The target is a DUF4102 domain-containing protein from Pseudomonadota, or possibly one domain of it.

Target sequence: MKFDARRAKLLQPQQHIAFDDFPGLRLEATATRRTWTYRYRSPLDGHMRQIKLGDWPAMPLAAAVVKWETKRGIRDTGEEALSH

Starting nanobody, numbered sequentially along the chain: DVQLQASGGGSVQAGGSLRLSCVASQNLDTSYSLGWYRQVPGSQRERVALIVKDIITYAGSVEGRFTISRDNAKNSIYLQMNNLKPEDSAVYYCRARGGRIYWGQGTQVTVSS

The two are predicted to dock like this:
Amino acid sequence: MKFDARRAKLLQPQQHIAFDDFPGLRLEATATRRTWTYRYRSPLDGHMRQIKLGDWPAMPLAAAVVKWETKRGIRDTGEEALSH
Amino acid sequence: DVQLQASGGGSVQAGGSLRLSCVASQNLDTSYSLGWYRQVPGSQRERVALIVKDIITYAGSVEGRFTISRDNAKNSIYLQMNNLKPEDSAVYYCRARGGRIYWGQGTQVTVSS
């Protein structure tokens, strides 16, 4: 896994960066924004879910990984059980 | 279940150093996130340092003074605390998170001015 600010700046709309070490963490691009998202398959119903963690560069990779770790832990321990 | 045993706390004067240790009852492979948290009475437990894969992060109040590390051969996690300040006084807990969250029993750090 190697993140590079130049790669993030050069992302085109509808492209993303994925991270093998942080499954489901992505940096996604629109024309004007770079957004950290967490995408996962719900253990409750099998549907894909996606949540916004923050925006790059205000949120650097390390902060995104902390949020990813928190959200992944909640998903694994029962937050999804409460949703349906 | 993973059991975590924390040690190394104590009393020290401001500017001093302490090294906390946390030993796990089993191997903690790279799928575990590993960290140190601290709590003063009346406050919520706060993150001090966290390792997730090759990413290490610190609370802003300790950055440059504290260093988290691990020794996989000894199933151990460490927190080197340098240039300690009275506001660092707290109970320190190690945490391992895999499918579940596991906490150590805490070790008191007291920094006097």

All structures and outcomes here are computed predictions, untested in the lab.

Trial 1 makes the nanobody mutations S31A in CDR1, L50I in CDR2 and G99R in CDR3. S31 has no steady target contact, L50 grazes the target's V66 and E69, and G99 grazes its D76. Predicted affinity is about the same. I50 only brushes V66, and A31 and R99 make no lasting contact. The binder's Y32 gains packing on W68 and R72 and a hydrogen bond to D76, but to no net benefit, so the starting design remains the incumbent, the best so far.

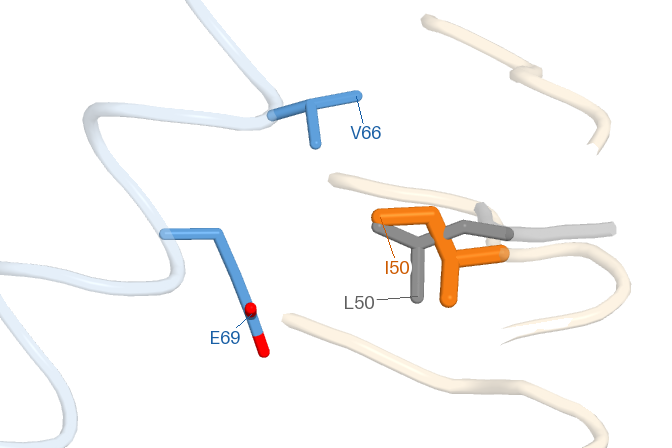
L50I near V66 and E69, with the old side chain in gray, the new one in orange and target residues in blue. The close-ups each come from a single predicted structure, whose polar contacts are dashed; the discussion ignores those that don't recur across predictions.

Trial 2 pairs L50I with R100S, at a CDR3 position with no steady target contact. Predicted affinity is far lower, and the model finds no convincing pose. The sparse original contacts do not explain this.

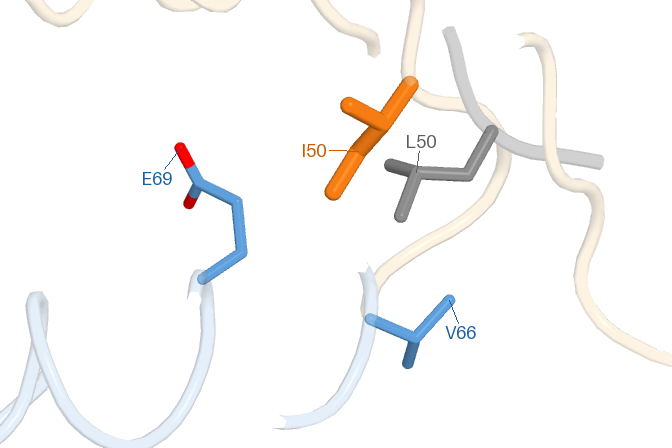
L50I with the target's V66 and E69.

Trial 3 changes CDR2 with L50Y, K53T and T57M. K53 lies against the target's loop residues D21 and F22, and T57 against its helical A62 and V66. The modelled interface deteriorates sharply, leaving no reliable pose. Extra bulk at 50 and 57 may crowd the helix, while threonine may be too short to reach the loop.

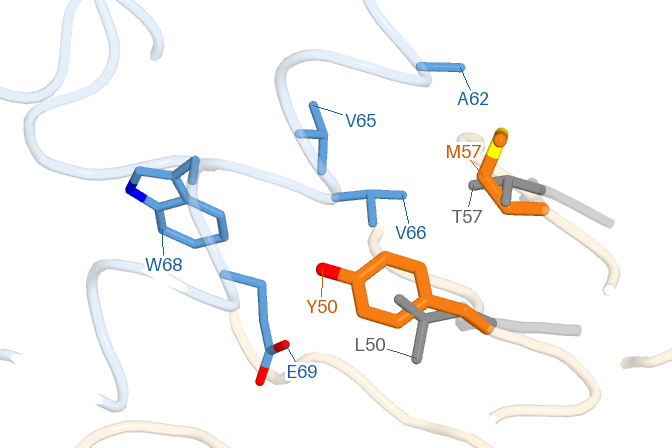
L50Y and T57M beside the target's A62, V65, V66, W68 and E69.

Trial 4 tries S33H, K53F and I55W. S33 in CDR1 hydrogen-bonds to the target's E69, K53 meets the loop, and I55 rests on the hydrophobic F22, A62 and V65. The set is predicted to impair binding severely. There is no dependable pose to inspect, but large rings may simply not fit these contact sites.

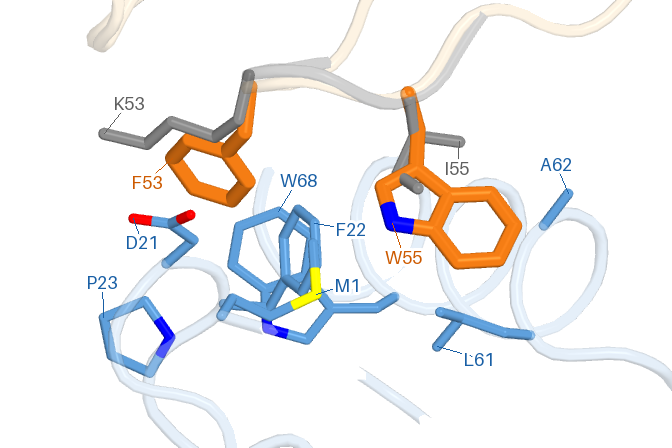
I55W and K53F laid onto the earlier design's pose, near the target's D21, F22, L61, A62 and W68.

Trial 5 combines L34V, L50I, K53R and T57H. L34 in CDR1 has no steady target contact, L50 skims V66 and E69, K53 packs on D21 and F22, and T57 on A62 and V66. Predicted affinity is higher, and this becomes the incumbent.

The pose shifts. R53 keeps the loop packing and adds a salt bridge to D21, I50 packs on E69, and H57 touches V66. In CDR3, R97 trades its packing on E69 and G73 for packing on the target's R72 and a hydrogen bond to its backbone, despite their like charges. Arginine's reach toward the acidic D21 plausibly helps, though no mutation can be credited alone.

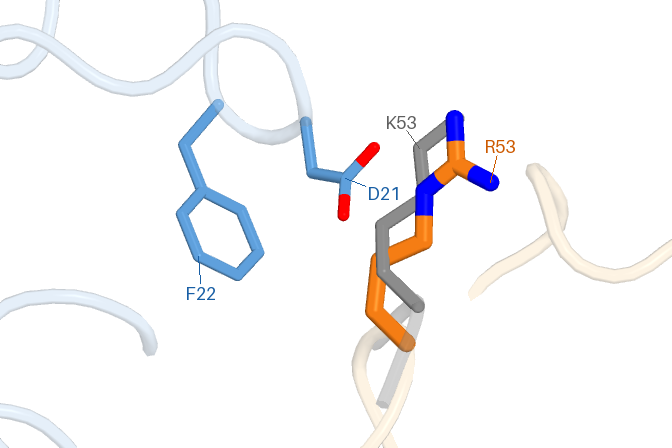
K53R with the target's D21 and F22.

Trial 6 introduces I50R, I56M and R97N. I50 packs on E69, I56 grazes A62, and R97 forms salt bridges with E69 and D76 as well as backbone hydrogen bonds. The modelled interface deteriorates badly, with no credible pose. Asparagine lacks the charge and length for those bridges, a likely cost, and arginine may be too large at 50.

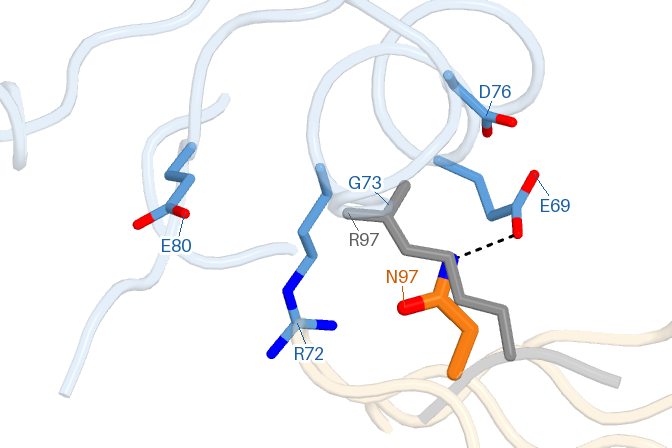
R97N among the target's E69, R72, G73, D76 and E80.

Trial 7 applies R95Y and G99R in CDR3. R95 forms a salt bridge with the target's E69, while G99 has no steady contact. Predicted affinity is lower. Y95 hydrogen-bonds to E69, R99 finds no partner, and R97 loses its own bridge to E69. A neutral hydroxyl seems a poor substitute for positive charge around this glutamate.

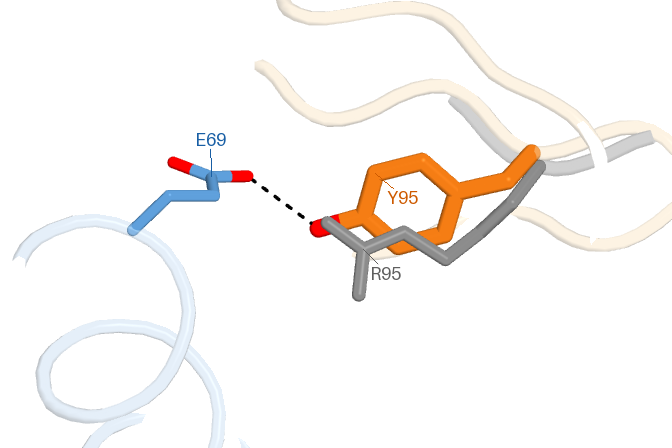
R95Y beside the target's E69.

Trial 8 brings S33P and H57Y, replacing the serine that bonds to E69 and the histidine that lies on V66. The pair is predicted to impair binding greatly, and no trustworthy pose emerges. Proline cannot donate a hydrogen bond and constrains the backbone, either of which could matter, as could tyrosine's size.

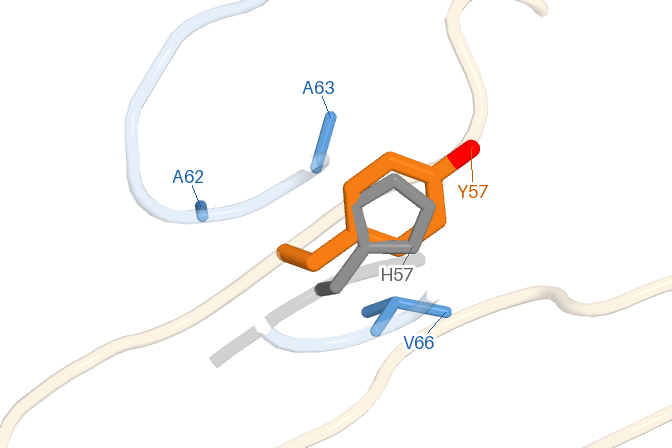
H57Y near the target's A62, A63 and V66.

Trial 9 makes R97I and I101F. R97 bridges to the target's E69 and D76, while I101 only skims E79. Predicted affinity is much lower, and the model cannot place the binder with confidence. As in trial 6, removing the positive charge from an acidic stretch of helix is a reasonable suspect, though again it is not the only change.

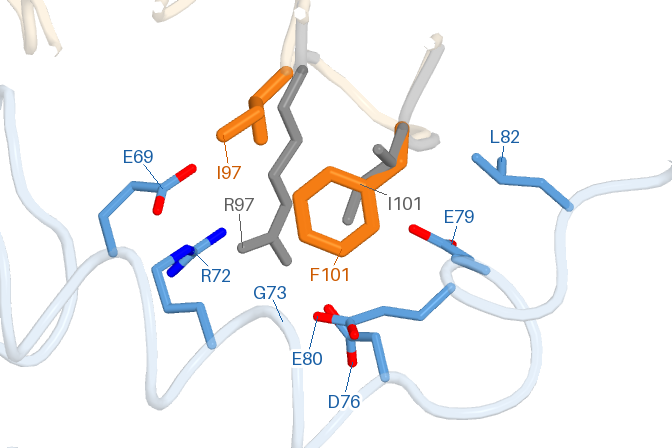
R97I and I101F laid onto the earlier design's pose, with the target's E69, R72, G73, D76 and E79.

Trial 10 restores the starting residues with I50L and H57T, and adds G99K. I50 packs on E69, H57 on V66, and G99 has no steady partner. The modelled interface deteriorates. L50 still meets E69, T57 regains A62, and K99 brushes D76 and T77. These contacts do not explain the decline, but it suggests that K53R may not be the whole story of trial 5.

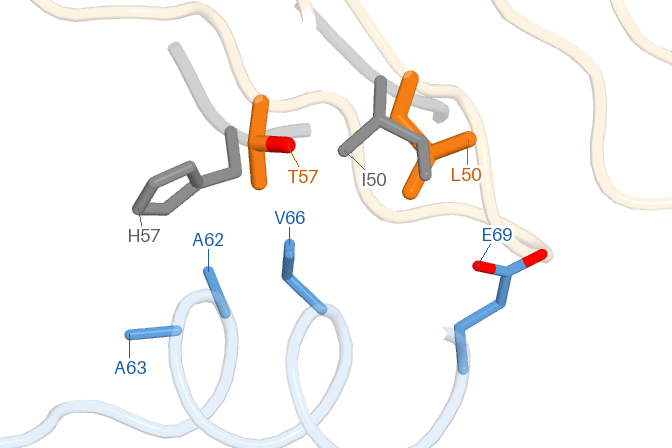
H57T and I50L with the target's A62, A63, V66 and E69.

Trial 11 tests R53N and I56L in CDR2. R53 packs on D21 and F22 and pairs with the charge of D21, while I56 grazes A62. Predicted affinity is far lower, without a settled pose. The short, neutral asparagine probably cannot replace arginine's hold on the loop.

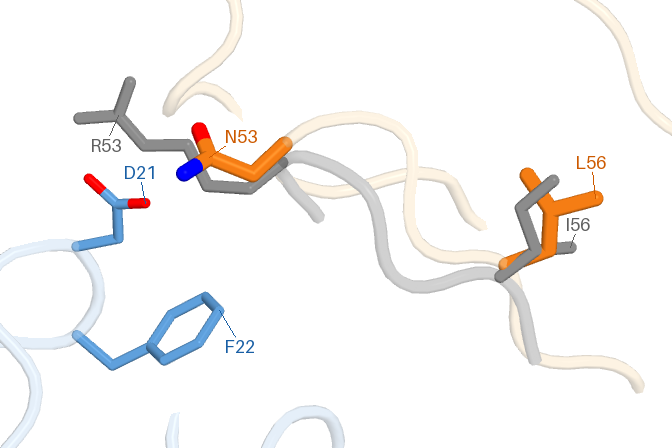
R53N and I56L laid onto the earlier design's pose, near the target's D21 and F22.

Trial 12 combines V52I, R53G and I101V. V52 packs on the target's F22, V65 and E69, R53 holds the loop, and I101 skims E79. Together they are predicted to impair binding. I52 adds V66, but G53 only grazes F22, I50 loses its packing on E69, and R97 loses its hydrogen bond to that residue's backbone. The added hydrophobic contact apparently cannot offset these losses.

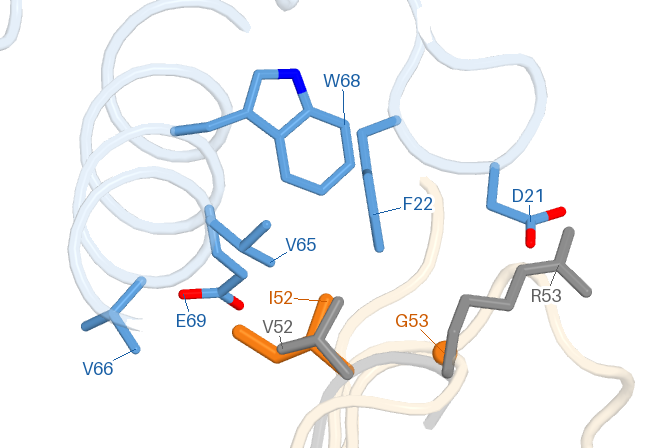
V52I and R53G with the target's D21, F22, V65, V66, W68 and E69.

Trial 13 makes S31A, G99R and R100S, all at positions without steady target contact. The modelled interface improves, giving a new incumbent.

The new residues make no lasting contact either, but the pose shifts and the binder's Y32 settles on W68, E69 and R72. R53 loses its salt bridge to D21, and R97 gives up both its backbone bond to R72 and its closeness to that like charge. The benefit looks indirect, perhaps through the shape of the binder's loops. Each mutation has appeared in an earlier trial that was not kept, so context evidently matters.

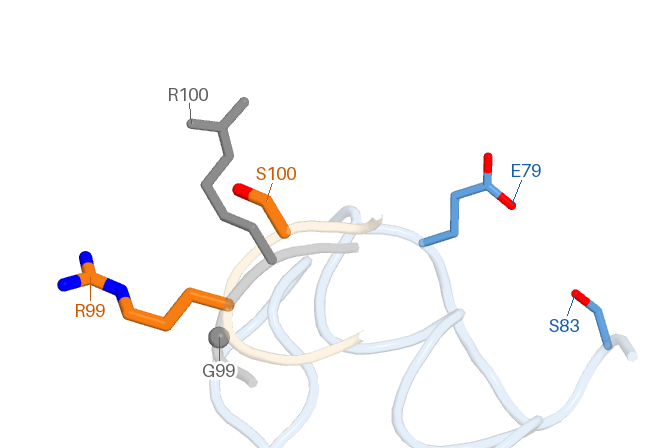
G99R and R100S with the target's E79 and S83.

Trial 14 tries Y32S and I50T. Y32 lies on the target's W68, E69 and R72, and I50 on E69. Predicted affinity is much lower, and no convincing pose remains. Both replacements are smaller and more polar, so lost packing is a plausible cause.

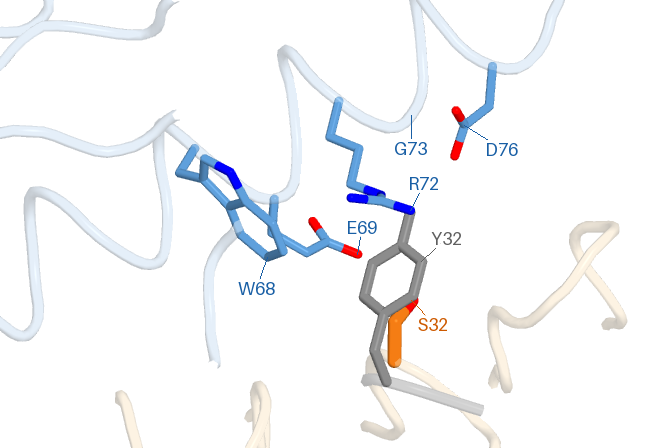
Y32S laid onto the earlier design's pose, near the target's W68, E69, R72, G73 and D76.

Trial 15 introduces R53P and D54N. R53 packs on D21 and F22 and hydrogen-bonds to the backbone of D21, while the binder's D54 sits near that residue's like charge. The modelled interface deteriorates sharply. P53 keeps the packing, N54 hydrogen-bonds to D21, and the binder's R47 gains a bond to T70, but the backbone bond from 53 is gone and V52 loses contact with W68. Easing the repulsion seems insufficient to pay for swapping arginine for a rigid, uncharged proline.

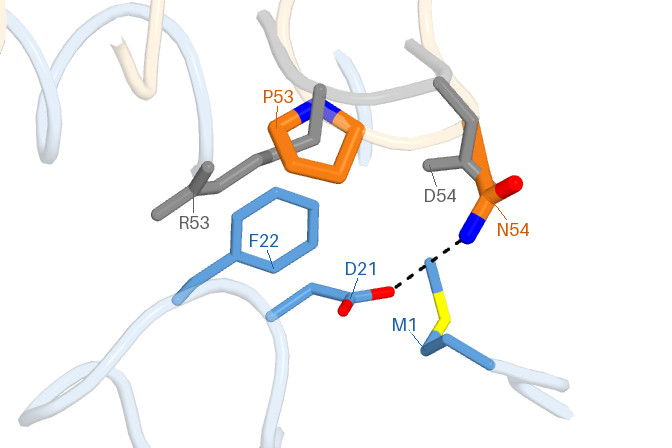
R53P and D54N beside the target's M1, D21 and F22.

Trial 16 applies G98Y and I101T in CDR3. G98 grazes the target's D76, and I101 has no steady contact. The pair is predicted to improve binding and joins the incumbent. Y98 still only brushes D76, and T101 has no partner. Y32 loses its packing on E69, R97 loses G73, and R53 comes near the like-charged R72. These contacts do not account for the gain, although replacing a flexible glycine might steady CDR3.

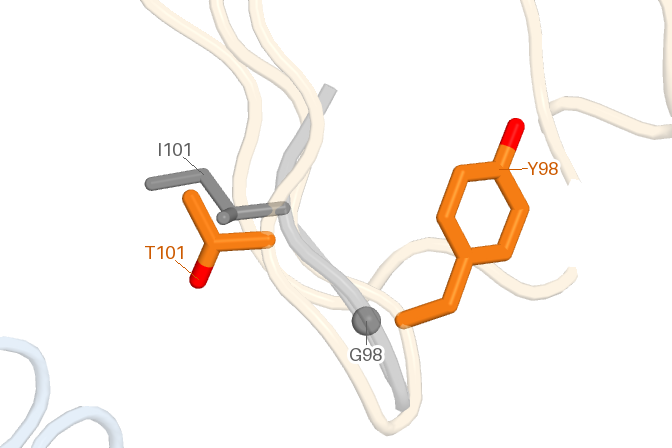
G98Y and I101T, with no target residue close enough to be drawn.

Trial 17 changes CDR1 with Y32D and S33N. Y32 packs on the target's W68 and R72, and S33 bonds to E69. Predicted affinity is far lower. D32 forms a salt bridge with R72 and N33 keeps the bond to E69, but the ring's packing disappears, V52 leaves W68, and R97 loses its packing and backbone bond at E69. This site appears to value a broad aromatic surface over a charge pair.

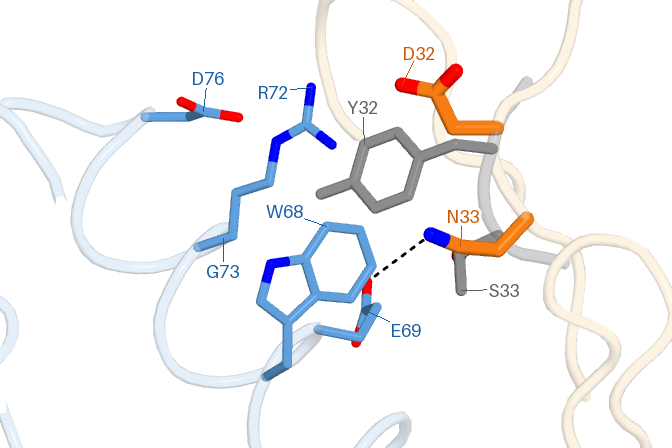
Y32D and S33N with the target's W68, E69, R72, G73 and D76.

Trial 18 combines I50L, R53L, I55V and R99L. I50 packs on E69, R53 holds the loop, I55 covers F22, A62 and V65, and R99 skims D76. The set is predicted to impair binding severely, leaving no reliable pose. Leucine at 53 cannot offer arginine's polar contacts, and valine may underfill the hydrophobic patch.

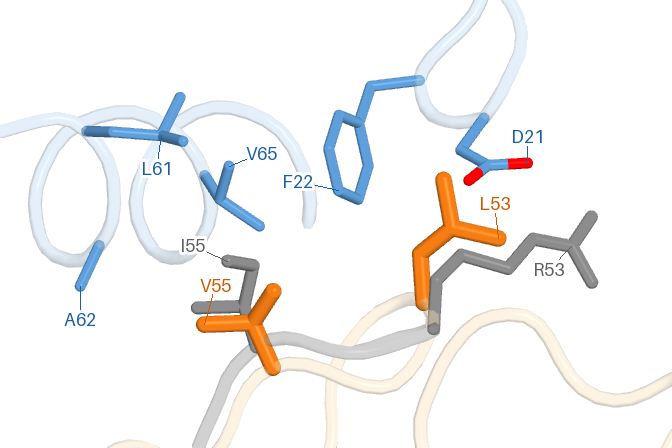
R53L and I55V laid onto the earlier design's pose, near the target's D21, F22, L61, A62 and V65.

Trial 19 pairs Y32E with I55W, replacing the tyrosine on W68 and R72 and the isoleucine on F22, A62 and V65. The modelled interface deteriorates greatly, and the binder finds no dependable position. Glutamate gives up aromatic packing, and tryptophan may be too bulky, as suspected in trial 4.

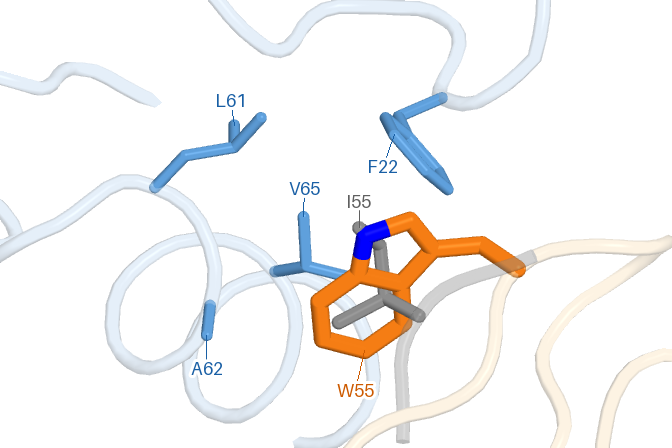
I55W with the target's F22, L61, A62 and V65.

The best design overall comes from trial 16 and carries S31A, L34V, L50I, K53R, T57H, G98Y, G99R, R100S and I101T. Its predicted affinity is far higher than that of the start, though the modelled interface is only moderately confident.

Final sequence: DVQLQASGGGSVQAGGSLRLSCVASQNLDTAYSVGWYRQVPGSQRERVAIIVRDIIHYAGSVEGRFTISRDNAKNSIYLQMNNLKPEDSAVYYCRARYRSTYWGQGTQVTVSS

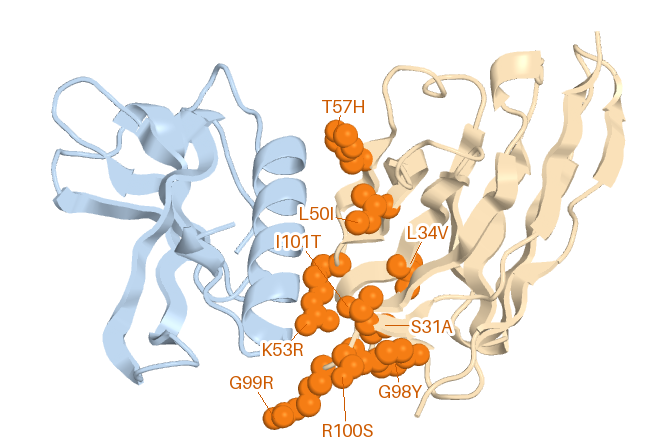
The final complex, with the target in pale blue, the binder in pale orange and side chains that differ from the start as orange spheres.

Because mutations always come in groups, the preferences at single positions are inferences. The predictions favor a binder that surrounds the target's E69, with positively charged arginines at 95 and 97 and a small hydrogen-bonding serine at 33. They favor medium-sized aliphatic side chains alongside: I50 against E69, V52 against F22, V65 and W68, and I55 against F22, A62 and V65. H57 covers V66, the aromatic Y32 lies on W68 and R72, and a long, basic residue at 53, here arginine, reaches the loop at D21 and F22. Positions 98 to 101 barely reach the target, yet change in both of the later improvements, so they are worth varying.

The predictions disfavor designs that remove the charge at 53, 95 or 97, put a small or acidic residue at 32, place tryptophan at 55, or introduce proline at 33 or 53. They also give little reason to chase a new salt bridge or hydrogen bond at the expense of the packing and bonds already in place.